The binder, a nanobody, covers a stretch of helices and the adjoining C-terminal loop of a DUF4325 domain-containing protein from Flavobacteriales. The helices present a mixture of polar, charged and hydrophobic side chains, while the loop is rich in leucine and phenylalanine. All structures and outcomes here are model predictions, and none has been checked by experiment.

Target sequence: MEINLGDFKNSYSSVFTGRPQGKLARQKLNLDKIDNSSEVIYVIIPDGVSSINPSFFLGLFFDSYKKLKDKFNTKYKFKFLSNNPETINVLQENINDALRNAHNSVNVDFNNLFKL

Starting nanobody: QVQLVESGGGLVQTGDSLRLSCAASGRTDDTYVMGWFRQAPGKERELVAAILSSDGKTYYADFAKGRFTISRDNAKNMLYLRMSSLKPEDTAVYYCAANVQEYYLGTLESEDYWGQGTQVTVSS

Folding the sequences together gives this model.
Amino acid sequence: MEINLGDFKNSYSSVFTGRPQGKLARQKLNLDKIDNSSEVIYVIIPDGVSSINPSFFLGLFFDSYKKLKDKFNTKYKFKFLSNNPETINVLQENINDALRNAHNSVNVDFNNLFKL
Amino acid sequence: QVQLVESGGGLVQTGDSLRLSCAASGRTDDTYVMGWFRQAPGKERELVAAILSSDGKTYYADFAKGRFTISRDNAKNMLYLRMSSLKPEDTAVYYCAANVQEYYLGTLESEDYWGQGTQVTVSS
Repeated sequence: MEINLGDFKNSYSSVFTGRPQGKLARQKLNLDKIDNSSEVIYVIIPDGVSSINPSFFLGLFFDSYKKLKDKFNTKYKFKFLSNNPETINVLQENINDALRNAHNSVNVDFNNLFKL
Repeated sequence: QVQLVESGGGLVQTGDSLRLSCAASGRTDDTYVMGWFRQAPGKERELVAAILSSDGKTYYADFAKGRFTISRDNAKNMLYLRMSSLKPEDTAVYYCAANVQEYYLGTLESEDYWGQGTQVTVSS
């Protein structure tokens, strides 16, 4: 099964950003239901995207990450439509950063929540 | 940029309750965590309570457990700290804080933003 994130990008922006925007995308894609299925989901990142902010990614996927944990990367596979290898590497790193944030949010260290 | 403005501090007596408010503005959609810190004279600033943006889960310092409640109203961009059973040792300046994660020059950076603080004084 494929889901395309292109419908959730501002047409004037190359960036996915904002937790409310990610939560809206989750609602419209019905990921709560999809997370209960056994299907592998291919997430399509359209051409013209330059970055994915952690807030948007986690608005979309944090509840899936909490449920699936180690199985998240088995359930969701990301496909990048860009022809530029540097752009693909950046987008993959954005996703890796967001998943690291998700891990830290599930495994809270009270003394490391702020930089101070 | 996030701007944070605290209110609701004041002079109260031992045993009283008080609610602190923090109005947040700017890029509030990108916060990782928000929280309350306090600093008593001659002491280091310490975390009182925190609330995660991801799922709203709350965490408290040991001295705050059972007495203080952190909450967030996302529609109003407000953060609250309800303090009950106040003691003289709770006397401090209370600061609202937000941690924001955003990309700068291709690298994910984490920044803490702070309000100017609100004084809470608990007399015996």

Numbering runs sequentially along each chain, not by an antibody scheme. Each step makes substitutions in the nanobody and is compared with the best design so far, called the reference.

The first step combines V33A in CDR1 with D55I in CDR2, and the modelled interaction gets much stronger. The binder's Asp55 forms a salt bridge with target Lys66 but also lies against Phe62; isoleucine trades that bridge for hydrophobic contact with both Leu58 and Phe62, which plausibly suits this patch better. The smaller Ala33 keeps target Leu113 and lets go of Phe114. The whole pose also shifts, so neither substitution can take sole credit. This design becomes the reference.

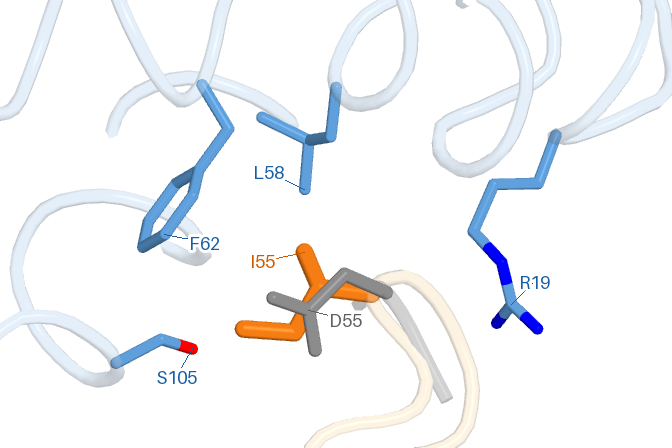
D55I near target Arg19, Leu58, Phe62 and Ser105, with the old binder laid onto the new pose; the old side chain is gray, the new one orange and the target's residues blue. Here and below, any dashes link polar atoms that lie close in one sampled model; the text follows the consensus of the predictions, so the two can differ.

Y32D with Q101R scores far below the reference. In the reference, the binder's Tyr32 rests against target Asn101, Asn104 and Leu113 and hydrogen-bonds to Ser105, while its Gln101, in CDR3, bonds to Asn104. The variant cannot be placed reliably, perhaps because a short, charged aspartate cannot replace a broad ring.

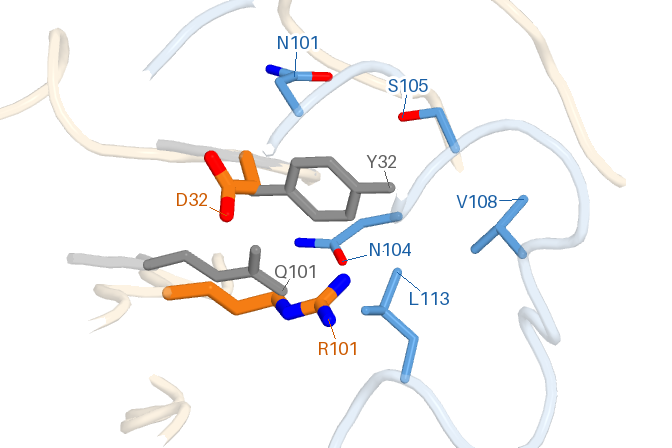
Y32D and Q101R, laid onto the earlier pose, beside target Asn101, Asn104, Ser105, Val108 and Leu113.

The next pair, S54I and Y103R, is predicted to bind better. The binder's Ser54 touches only target Pro54, whereas isoleucine also reaches Ser55 and Leu58, and its backbone hydrogen-bonds to Arg19. In CDR3, Arg103 replaces a tyrosine that leaned on target Arg100 and forms salt bridges with Glu93 and Asp97, although Arg100 remains close enough to repel it. Either change could explain the gain, and both enter the reference.

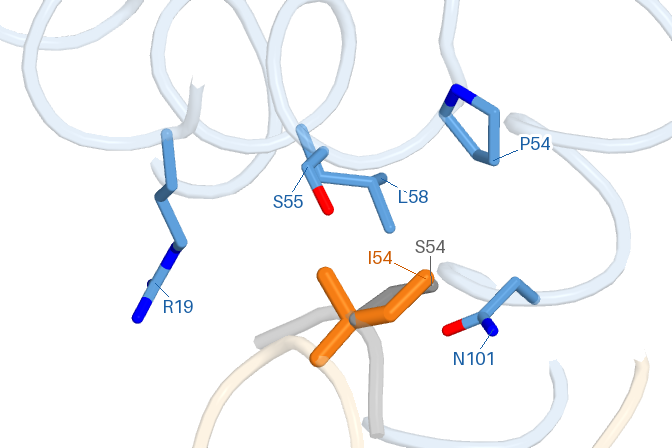
S54I with target Arg19, Pro54, Ser55, Leu58 and Asn101.

Together, L52Y, A98N and L108V are predicted to destabilize the complex severely. The binder's Leu52 sits among target Ser105, Val108 and Phe110, where tyrosine may be too bulky. Its Ala98 only grazes target Phe114, and its Leu108 meets Arg100. No dependable pose emerges, so the cause remains open.

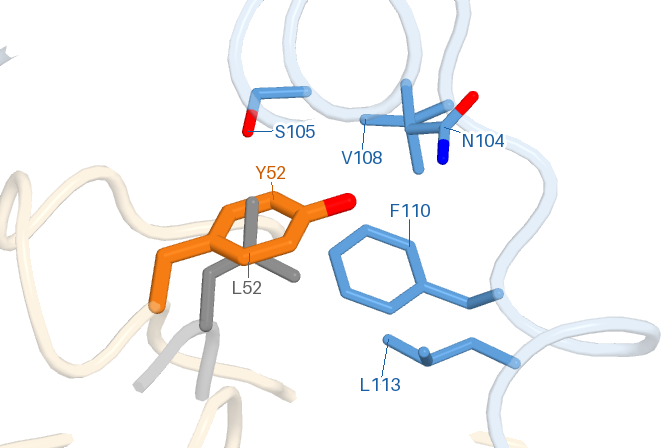
L52Y with target Asn104, Ser105, Val108, Phe110 and Leu113.

With Y59I and R103E, the modelled interaction gets much weaker. Isoleucine at CDR2 position 59 still touches target Phe110 but lacks the hydroxyl that bonds to Asn111. The binder's Glu103 gains a salt bridge with target Arg100, yet forfeits those with Glu93 and Asp97 and brings negative charge close to Asp97. That looks like a poor exchange on this partly acidic helix.

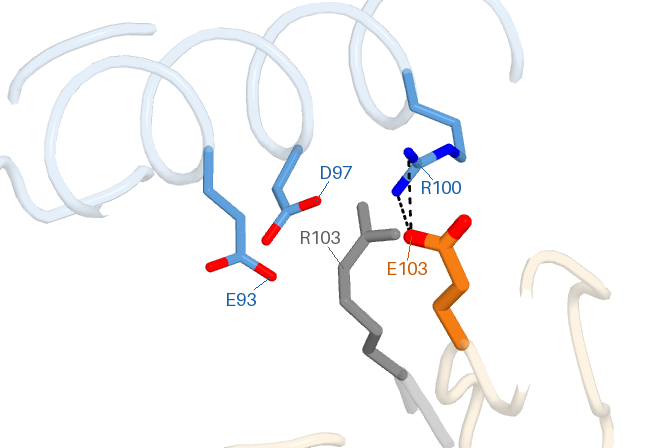
R103E with target Glu93, Asp97 and Arg100.

G35Y plus T58I is predicted to bind far worse. The binder's Gly35 and Thr58 merely brush target Phe114 and Phe110, respectively, and the variant has no trustworthy placement. Light contact need not mean spare room: a ring in place of glycine may crowd the interface or disturb the nanobody's fold.

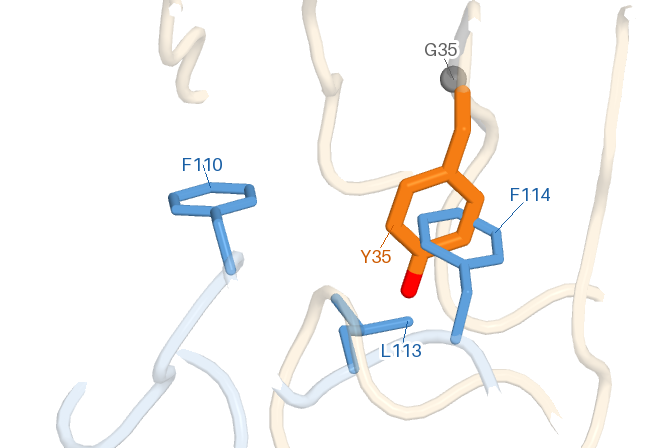
G35Y, laid onto the earlier pose, beside target Phe110, Leu113 and Phe114.

The triple substitution Y32Q, L52H and N99K also scores far below the reference. It removes the binder's ring at 32, makes the hydrophobic position 52 more polar, and puts a charge where Asn99 lies against target Leu113 and Phe114. Any of these could be costly, and the predicted pose is too uncertain to separate them.

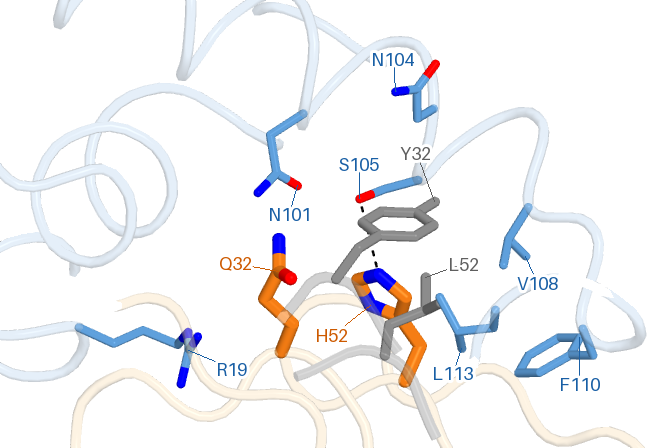
L52H and Y32Q with target Arg19, Asn101, Asn104, Ser105, Val108, Phe110 and Leu113.

Pairing I55V with Y59R makes the modelled interaction weaker. The binder's Val55 keeps the backbone bond to target Arg19 and the contact with Phe62, and touches Leu58 instead of Ser105. Its Arg59 stays against target Phe110 but loses the bond to Asn111. Farther away, the salt bridge from binder Arg103 to target Glu93 disappears too.

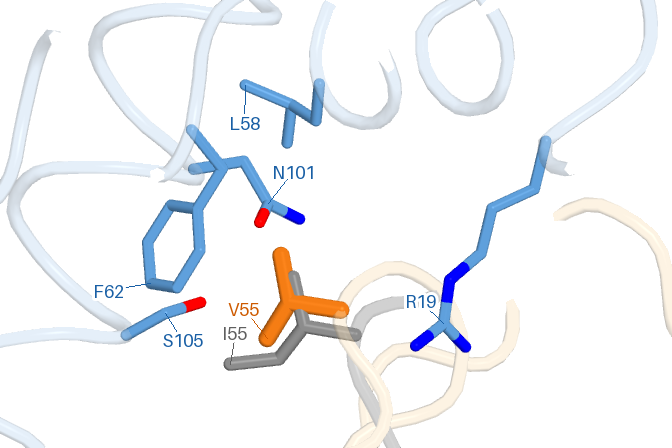
I55V with target Arg19, Leu58, Phe62, Asn101 and Ser105.

Y32K and Y59T are predicted to destabilize the complex greatly. Both remove a binder tyrosine, one from the surface around target Asn104 and the other from Phe110. A flexible lysine and a small threonine probably cannot cover the same area, though the model settles on no clear pose.

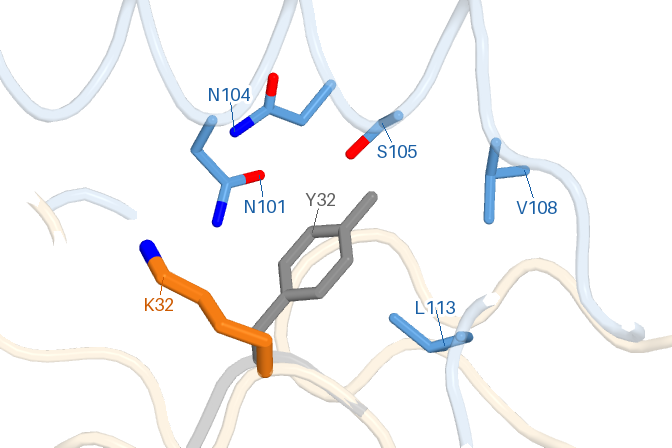
Y32K with target Asn101, Asn104, Ser105, Val108 and Leu113.

The step combining Y32F, N99H and Q101E scores above the reference. The binder's Phe32 gives up tyrosine's hydrogen bonds but covers target Asn101, Asn104, Ser105 and Leu113, suggesting that the ring matters more than the hydroxyl. Its His99 retains the contacts with target Leu113 and Phe114 and adds a hydrogen bond to the Leu113 backbone. Its Glu101 bonds to target Asn104, which glutamine hardly reaches in the preceding reference. The three are carried forward together, their separate contributions unknown.

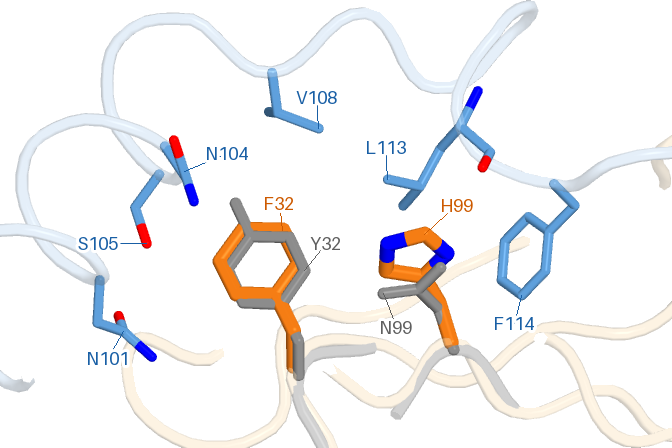
Y32F and N99H with target Asn101, Asn104, Ser105, Val108, Leu113 and Phe114.

A33L, I54L and Y59L give a design predicted to bind much worse. The binder's Leu33 presses more closely on target Leu113 and Phe114, but the neighboring Phe32 loses Asn101, Asn104 and Ser105, as though the added bulk displaced it. Leucine at 54 keeps isoleucine's packing partners without the backbone bond to target Arg19, and leucine at 59 adds contact with Val108 but cannot bond to Asn111.

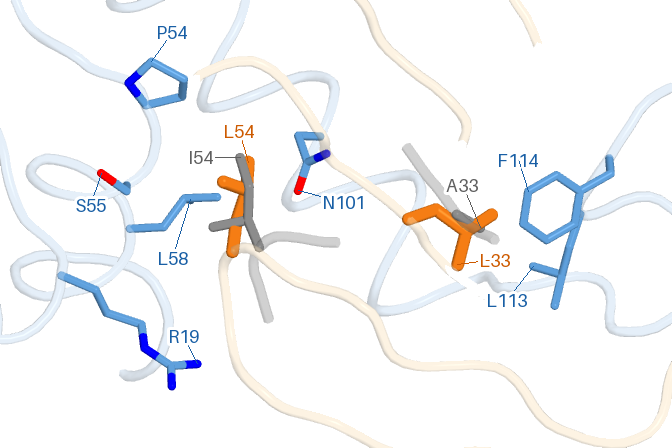
I54L and A33L with target Arg19, Pro54, Ser55, Leu58, Asn101, Leu113 and Phe114.

After A33H and A50L, the modelled interaction is again much weaker. The binder's His33 meets target Leu113, and its Leu50, in CDR2, extends beyond Phe110 to Leu113 and Phe114. Despite these gains, binder Phe32 loses the same helix contacts as in the previous step. Both variants enlarge position 33, which suggests that a small residue there lets the adjacent ring settle.

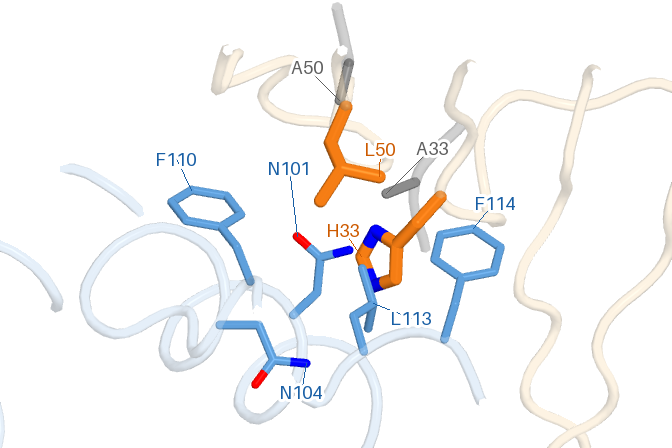
A50L and A33H with target Asn101, Asn104, Phe110, Leu113 and Phe114.

I55V with L108Q scores about level with the reference, which is retained. The binder's Val55 reproduces isoleucine's contacts with target Arg19, Leu58 and Phe62, while its Gln108 loses steady contact with Arg100 at little apparent cost. Since valine seems tolerated, Y59R becomes the likelier cause of the earlier decline with I55V, although the reference has changed since then.

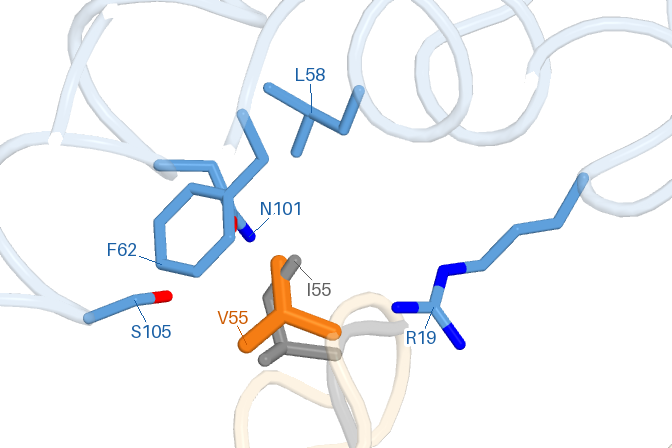
I55V with target Arg19, Leu58, Phe62, Asn101 and Ser105.

Substituting I55N and E101Q leaves the design far below the reference. The binder's polar Asn55 loses target Leu58 and the backbone bond to Arg19, and scarcely reaches Phe62. Returning to glutamine at 101 loses the bond to target Asn104. The outcome fits a need for a hydrophobic residue at 55, without isolating it.

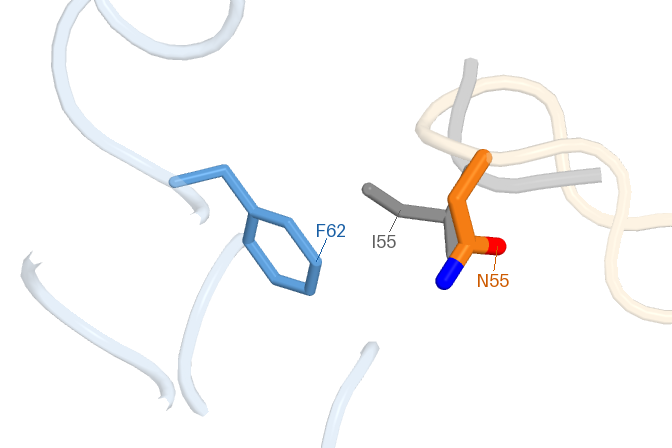
I55N beside target Phe62, with the old binder laid onto the new pose.

F32T, I54Q and I55Y are predicted to weaken binding sharply, and no reliable pose is found. The binder loses its ring at 32 along with both isoleucines facing target Leu58. Glutamine may be too polar for that patch and tyrosine too large.

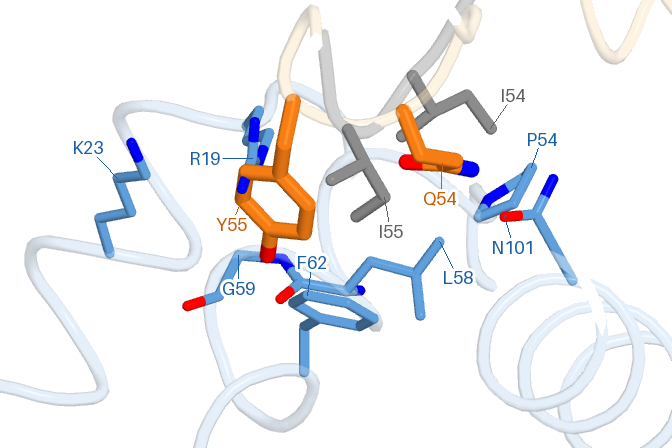
I55Y and I54Q, laid onto the earlier pose, beside target Arg19, Lys23, Pro54, Leu58, Gly59, Phe62 and Asn101.

The combination of A50F and I54M scores far below the reference. The binder's Phe50 spreads across target Val108, Phe110, Leu113 and Phe114, but its Leu52 loses Val108 and Phe110. As with A50L, a larger side chain here may gain contacts at its neighbors' expense. Methionine at 54 keeps isoleucine's partners and adds target Asn101, so its contacts do not explain the decline.

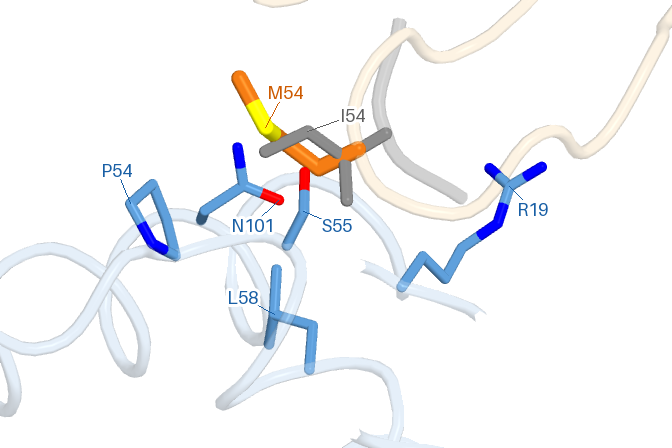
I54M with target Arg19, Pro54, Ser55, Leu58 and Asn101.

F32M with I54M makes the modelled interaction much weaker. The binder's Met32 only skims target Asn101, abandoning the rest of the ring's footprint, and its Glu101 loses the bond to Asn104. Methionine at 54 holds target Arg19, Pro54 and Leu58 but not Ser55. Hydrophobicity alone seems insufficient at position 32, though I54M may share the responsibility.

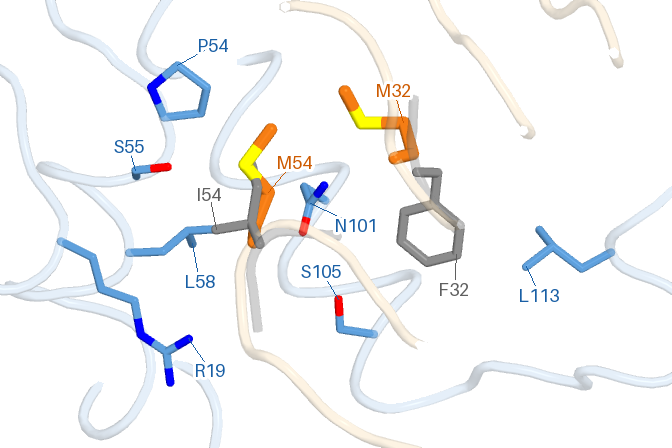
I54M and F32M with target Arg19, Pro54, Ser55, Leu58, Asn101, Ser105 and Leu113.

The best design overall is therefore the reference from the tenth step, carrying Y32F, V33A, S54I, D55I, N99H, Q101E and Y103R. It scores far above the starting nanobody, and its interface is modelled with confidence.

Final nanobody: QVQLVESGGGLVQTGDSLRLSCAASGRTDDTFAMGWFRQAPGKERELVAAILSIIGKTYYADFAKGRFTISRDNAKNMLYLRMSSLKPEDTAVYYCAAHVEERYLGTLESEDYWGQGTQVTVSS

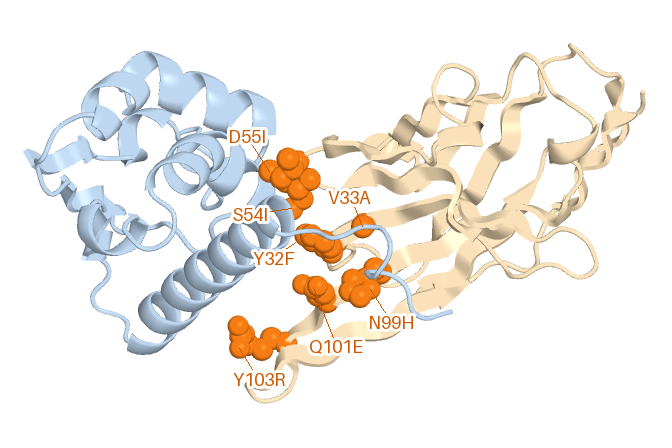
The final complex, with the target in pale blue, the binder in pale orange and the side chains that differ from the start as orange spheres.

On the target's helices, the predictions favor compact, branched hydrophobic residues at binder positions 54 and 55, covering target Pro54, Leu58 and Phe62 while their backbone bonds to Arg19. Isoleucine suits both, and valine appears acceptable at 55. They also favor an aromatic ring at binder position 32 against target Asn101, Asn104 and Ser105, glutamate at 101 bonding to Asn104, and arginine at 103 facing Asp97.

Along the target's C-terminal loop, they favor binder Leu52 and Tyr59 around Phe110, with the tyrosine bonding to Asn111, and binder His99 against Leu113 and Phe114. The nanobody's framework residues Phe37, Leu47 and Trp114, never varied here, complete the hydrophobic cover. The predictions argue against removing the ring at 32 or 59, placing polar residues at 54 or 55, reversing the charge at 103, or adding bulk at 33, 35 or 50. Because substitutions always come in groups, these preferences are inferences from patterns across the steps.